Interviewer: What is the target?

Designer: A protein of the ribosomal L7Ae/L30e/S12e/Gadd45 family from Nitrososphaerota, possibly just one domain of it.

Interviewer: We start from a helical minibinder of 87 residues.

The target sequence is MSKLLAKTLKDAVREKRLVTGARQVMNTAGDSSLVVLSDPNNVALSHKTSESAEKAKVPVMRYGGTSVALGKLCGLQFRVSALAIMGVDDSMVQSIIKENE

The starting binder is QNFVKLIKQIYELAVDEIATKNILAKAKKTKDPKEAIKYLKEVAKNGSKKDRKKVIDKVLDEDVLEDVKDNKEIYKAFKNIKKIYNQ

The predicted pose of the binder on its target:
């Protein structure tokens, strides 16, 4: 159960600190605290997104569920294969990653 | 699929300016996705450069397009909004 991730995502949506979509994530990676990837429809685009975040030295985490499930976790009506969360401190980022392992 | 709610969420995620809040108030009364798309077009046409780009990035987002592809009218309307951005 990913309680830390779910709370963090819901807060980020409410506070407008969430970016969804591979293109937007790539463009904002340098300003992000954490990038989360789920099961992509486009594997090449998912790889580009991961590479962009790694170049910016932003942590990248794989969500174990589907893109539909990740979208629901955000409270959204569409699937999410890639998202970036801003404004999360480093200790919380590491806690989220550990909970997801 | 609740396309009206999806389109409203795109609007809420993309738009930061107070001046467009009146558009959102009108959108809350519609149950027609085509009418809801008018609000996205309004932002793409008359919004700030930042808000316009956010709308276009969201309507062309691969995940969003996958969720709307089975409604051909919505899918085409989303793809046609990109023409507005290039102005």
């Amino acid at each position: 159960m990913s309680k830390l991730l779910a709370k963090t995502l819901k807060d980020a949506v409410r506070e407008k600190r969430l970016v969804t979509g591979a293109r937007q994530v790539m463009n904002t990676a340098g300003d992000s605290s954490l990038v989360v990837l789920s099961d992509p429809n486009n594997v090449a685009l998912s790889h580009k997104t991961s590479e962009s975040a790694e170049k910016a030295k932003v942590p990248v985490m794989r969500y174990g569920g589907t893109s539909v499930a990740l979208g629901k976790l955000c409270g959204l009506q569409f699937r999410v294969s890639a998202l970036a969360i801003m404004g999360v401190d480093d200790s919380m980022v590491q806690s989220i990653i550990k909970e997801n392992e | 699929q609740n396309f009206v709610k999806l389109i409203k969420q795109i609007y809420e995620l993309a738009v930061d300016e107070i001046a467009t809040k009146n558009i959102l108030a009108k959108a809350k009364k519609t149950k027609d996705p085509k009418e809801a798309i008018k609000y996205l077009k309004e932002v793409a046409k008359n919004g700030s450069k930042k808000d316009r780009k956010k709308v276009i990035d969201k309507v062309l987002d691969e995940d969003v397009l996958e969720d709307v592809k089975d409604n051909k009218e919505i899918y085409k309307a989303f793809k046609n909004i990109k023409k507005i951005y290039n102005q």

Where do they meet?

Designer: Mainly along the target's loop from G75 to S81, and beside it at T20, R23, Q24, N42 and L45. All structures and binding effects here are computed, and none has been tested experimentally. Each design is compared with the reference, the best so far.

Interviewer: Take L to Q at position 13, K to Q at 58, L to Y at 60 and E to L at 66. The old residues contact target F78, T20 and Q24, R23, and R79, respectively. Is weaker binding predicted?

Designer: No, better binding is predicted, and this becomes the reference. Binder Q58 hydrogen-bonds to target T20 and Q24, Y60 rests against R23, L66 meets N41 and R79, and Q13 only grazes the target. Glutamine's amide may suit that polar patch, but no substitution can be credited alone.

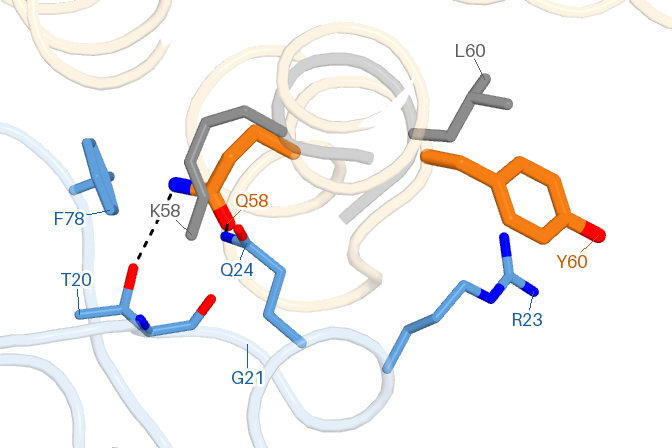
K to Q at 58 and L to Y at 60 near target T20, R23 and Q24, with old side chains gray, new ones orange and target residues blue. Dashes in these pictures mark polar contacts in a single prediction; only those that persist from model to model count as bonds in the text.

Interviewer: Now Q to W at 9 and Q to S at 58. Q9 hydrogen-bonds to the backbone of target G75 and Q77, and Q58 to T20 and Q24. Is binding unaffected?

Designer: No, it is predicted to drop. W9 lies against target V13, L18, T20 and F78, while S58 keeps only the bond to Q24. The new contacts apparently don't repay the lost backbone bonds.

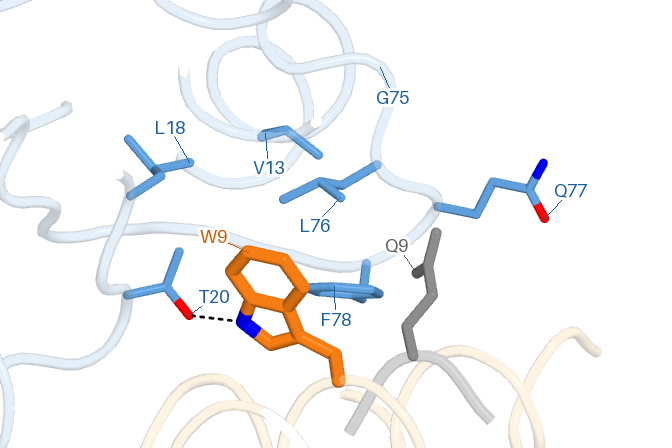
Q to W at 9, with target V13, L18, T20 and G75 to F78.

Interviewer: Next come Y to L at 60, E to D at 62, D to N at 67 and N to D at 80. Y60 touches target R23, E62 bonds to N42, D67 forms a salt bridge with R79, and N80 has no steady contact. Which way does binding go?

Designer: Sharply downward, in the prediction. D62 keeps its bond and L60 scarcely reaches R23. Neutral N67 still bonds to the target backbone but loses the salt bridge, a plausible cause.

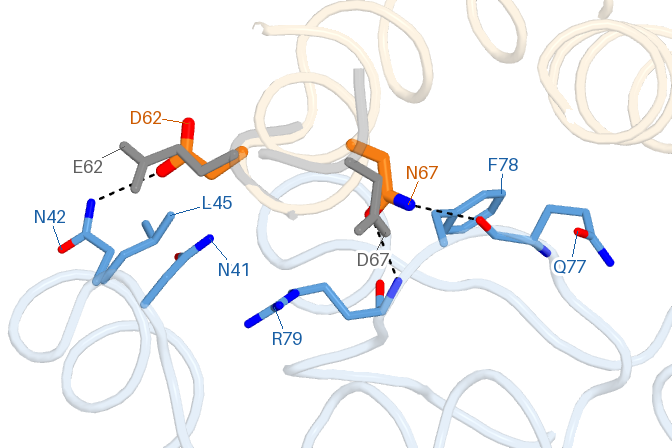
D to N at 67 and E to D at 62, with target N42, F78 and R79.

Interviewer: Do N to Q at 2 and I to M at 10, where the old residues brush target Q77 and F78, reduce the hold?

Designer: Yes, the predicted hold is greatly reduced, and no reliable pose emerges. Such light contacts don't explain that.

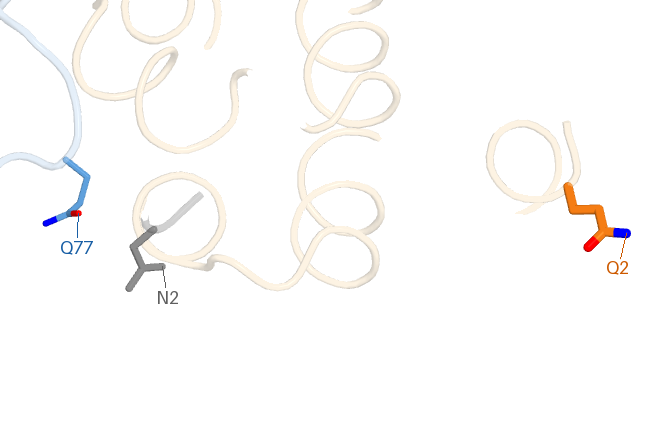
N to Q at 2, overlaid on the earlier pose beside target Q77.

Interviewer: Do Q to P at 1 and A to E at 19, both without steady target contact, strengthen binding?

Designer: Yes, binding is predicted to strengthen, and both carry forward. P1 settles against target Q77, and binder N2's backbone bonds to it too, though Q9 loses some contact there. Proline's rigid ring may steady the terminus; E19 makes no steady contact.

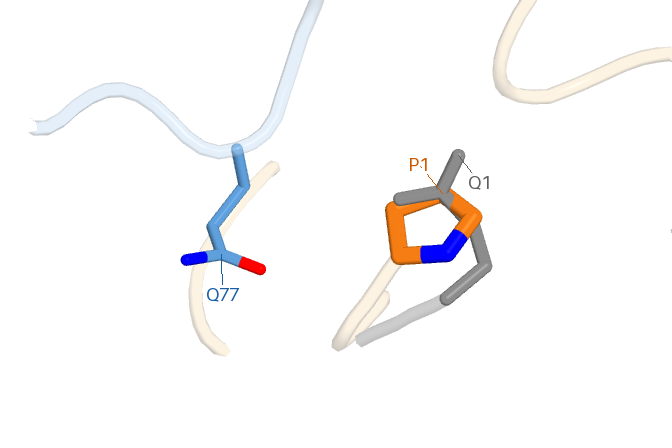
Q to P at 1, beside target Q77.

Interviewer: E to I at 73 and K to E at 82 also replace residues with no lasting contact. Is weaker binding expected?

Designer: Yes, far weaker binding is predicted, with no dependable pose. Contacts offer no explanation, though altered charge or folding might.

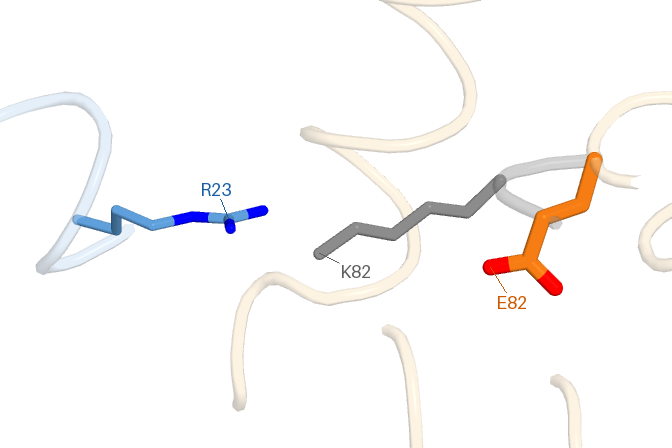
K to E at 82, with target R23.

Interviewer: Consider L to F at 6, K to V at 53, D to N at 57 and D to N at 67. L6 lies against target Q77 and F78, K53 grazes N27, D57 meets R23 and Q24, and D67 pairs with R79. Is binding unchanged?

Designer: No, predicted binding falls steeply, and the pose is uncertain. Removing acids beside target arginines could contribute, as could crowding at position 6.

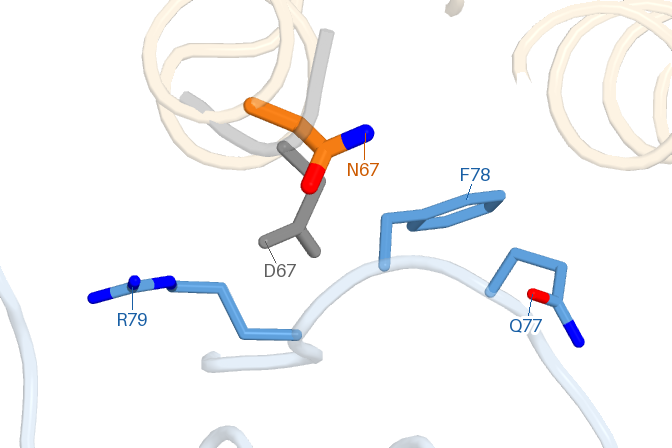
D to N at 67, with target Q77, F78 and R79.

Interviewer: Where do I to M at 7 and E to D at 17, both without steady contacts, push binding?

Designer: Downward, as modelled. Neither new residue engages the target. Binder D16 gains a salt bridge to target K16, so the contacts leave the decline unexplained.

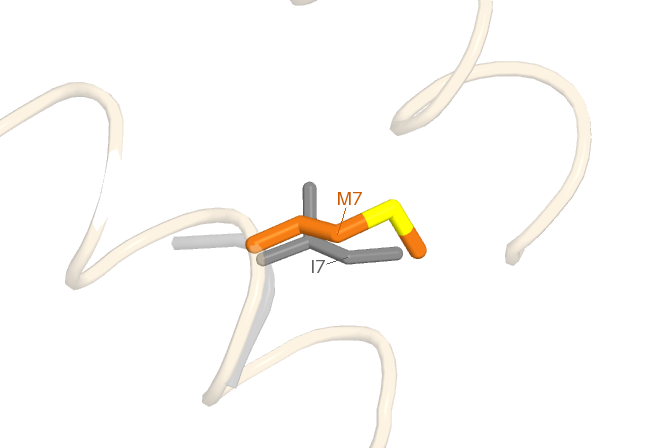
I to M at 7, with no target residue near enough to draw.

Interviewer: What about K to E at 5, which touches target Q77, with D to N at 67, the partner of R79? Is the hold reduced?

Designer: Yes, in the prediction. The pose shifts and E5 spreads across target L76 to F78, but binder Q9 loses its bond to G75 and the salt bridge disappears. Those losses probably outweigh the gains.

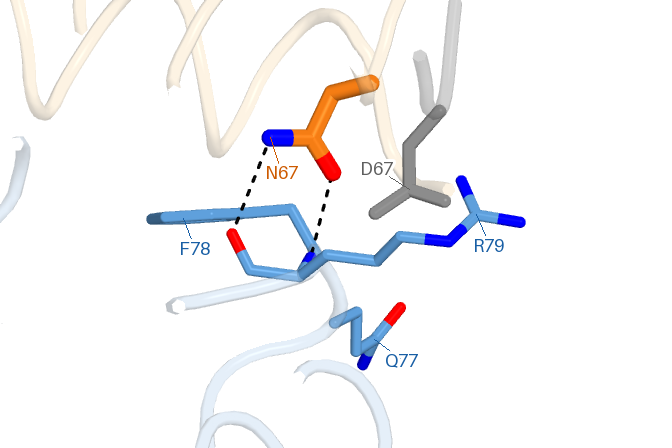
D to N at 67, beside target Q77 to R79.

Interviewer: Take L to P at 6 and D to A at 63. L6 contacts target Q77 and F78, while D63 lies along R79 to S81 and hydrogen-bonds to S81. Does binding strengthen?

Designer: No, it is computed to be much weaker, without a trustworthy pose. Proline can disrupt a helix, and alanine's side chain cannot hydrogen-bond, so either could be responsible.

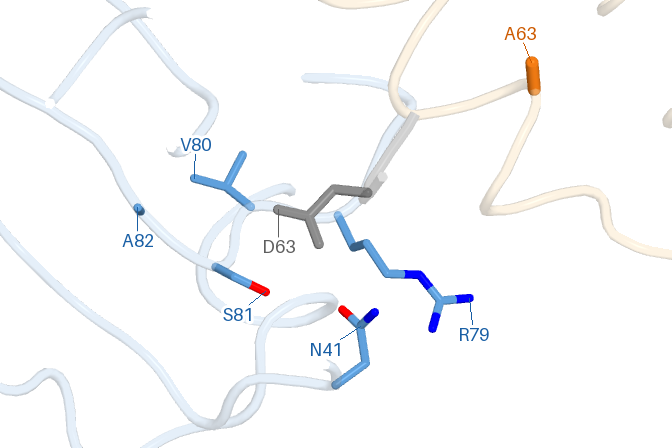
D to A at 63, overlaid on the earlier pose near target R79 to S81.

Interviewer: And L to V at 6, against target Q77 and F78, with E to P at 62, which bonds to N42? Would one anticipate a loss?

Designer: Yes, weaker binding is predicted. V6 keeps both neighbors and P62 touches target L45, but binder E12 and V15 lose their backbone bonds to target K16. Both replacements favor helices less, which may matter.

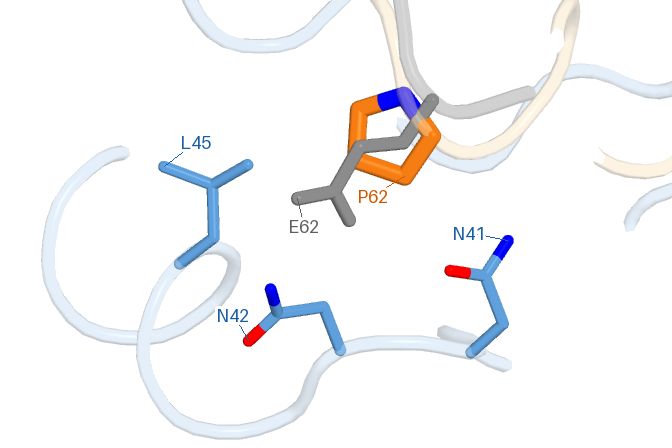
E to P at 62, with target N41, N42 and L45.

Interviewer: Now Y to L at 11, which has no steady contact, and K to R at 54, which brushes target Q24. Is binding unaffected?

Designer: No, it is predicted to rise, making this the reference. The contacts are essentially unchanged and don't reveal why.

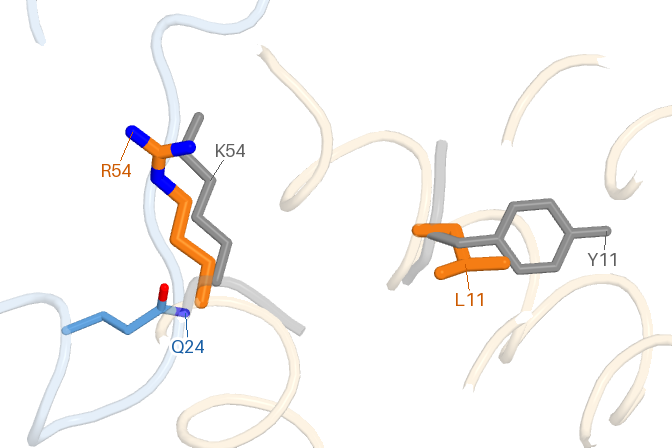
K to R at 54 and Y to L at 11, with target Q24.

Interviewer: Next are Q to L at 13, D to K at 16, D to S at 32 and Y to L at 60. Only Q13 currently touches the target, lightly, at T20, L76 and F78. Which way does binding move?

Designer: Upward in the model, and all are kept. L13 meets target V13, a sensible hydrophobic pairing, and binder K16 bonds to the backbone of target K16; either may help. S32 and L60 make no steady contact. Leucine's return at 13 and 60 suggests the earlier substitutions there were dispensable.

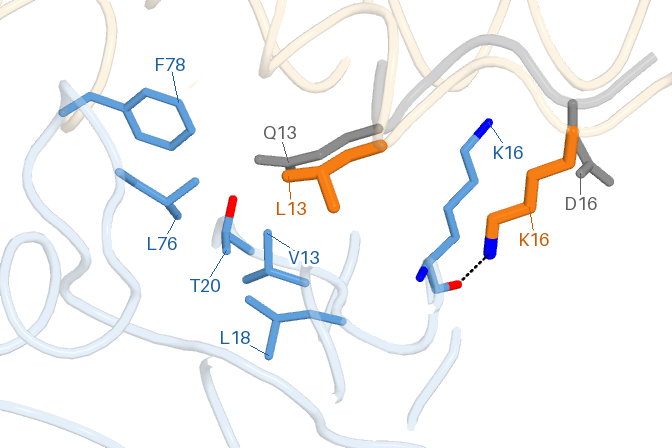
Q to L at 13 and D to K at 16, with target V13, K16 and F78.

Interviewer: Then P to A at 1, L to E at 13, R to S at 54 and D to N at 57. The originals touch target Q77, V13, Q24, and R23 with Q24, respectively. Does the hold suffer?

Designer: Yes, the predicted hold falls greatly, and no convincing pose remains. Placing a charge against V13 or removing one beside R23 could be costly.

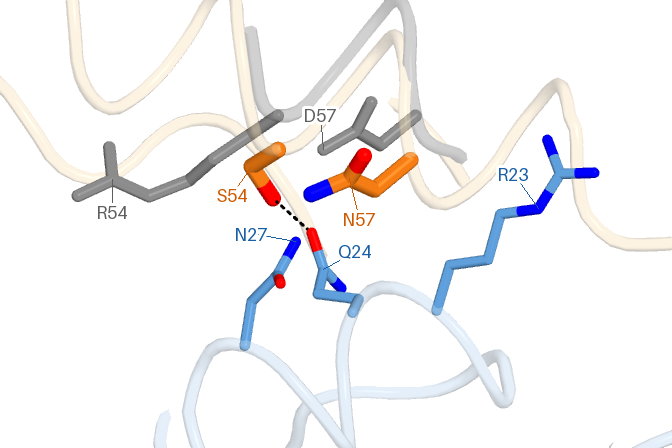
D to N at 57 and R to S at 54, with target R23, Q24 and N27.

Interviewer: Do L to E at 24, which grazes target K16, and E to K at 62, which bonds to N42, strengthen binding?

Designer: No, predicted binding stays roughly level, so the reference stands. Binder E24 gains a salt bridge to target K16 while K62 loses contact. These may cancel, or both may matter little.

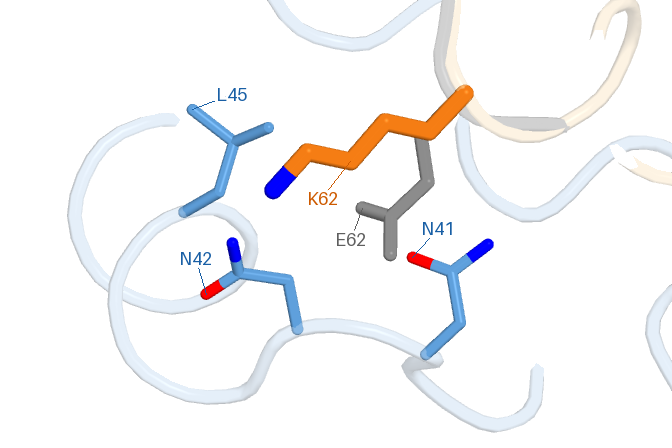
E to K at 62, near target N41, N42 and L45.

Interviewer: Consider L to Y at 6, Q to W at 9, L to W at 13 and D to N at 61. L6 touches target Q77 and F78, Q9 bonds to G75 and Q77, L13 meets V13, and D61 brushes G21 and A22. Is weaker binding predicted?

Designer: Yes, it is expected to be far weaker. W13 reaches target V13, L18 and L76, but W9 lacks the backbone bonds, and binder P1, N2, K5 and Y6 lose Q77. The bulky rings probably displace this end of the helix.

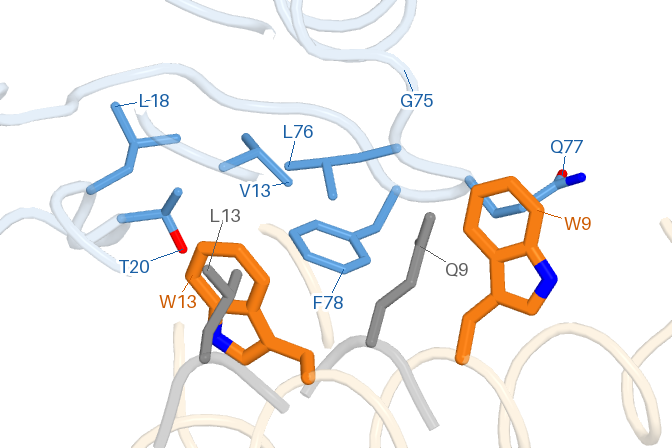
L to W at 13 and Q to W at 9, with target V13, L18 and G75 to F78.

Interviewer: Take R to M at 54, lightly touching target Q24, with D to N at 67, paired with R79. Is binding left as it is?

Designer: No, a large drop is predicted. M54's backbone bonds to target Q24, but the salt bridge goes, as do contacts from binder P1, L13 and V15. Every design with N67 fares worse, which points to the charge, although that substitution never appears alone.

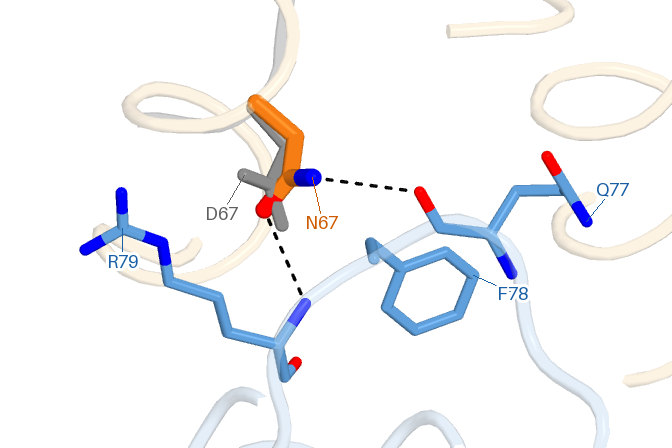
D to N at 67, with target Q77, F78 and R79.

Interviewer: Which design is best overall?

Designer: The one that adds L13, K16, S32 and L60, while keeping P1, L11, E19, R54, Q58 and L66. It has a confidently modelled interface and is predicted to bind far better than the start.

Its sequence is PNFVKLIKQILELAVKEIETKNILAKAKKTKSPKEAIKYLKEVAKNGSKKDRKRVIDQVLDEDVLLDVKDNKEIYKAFKNIKKIYNQ

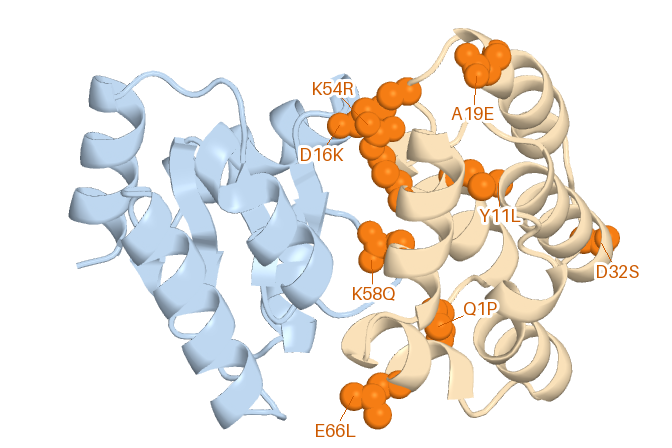
The final complex, with the target pale blue, the binder pale orange and side chains that differ from the start as orange spheres.

Interviewer: So what does this target want?

Designer: The predictions favor a close fit along its G75 to S81 loop. That means binder Q9 bonding to the backbone, leucine at 6 and hydrophobic I10 and V64 against target F78, and aspartates at 63 and 67 for S81 and R79. Around that core, they favor binder P1 at target Q77, L13 at V13, D57 beside R23, and Q58 bonding to T20 and Q24.

They disfavor bulky aromatics at binder positions 6 and 9, proline in the contacting helices, and neutralizing D57, D63 or D67. Because the substitutions come in groups, each preference remains an inference.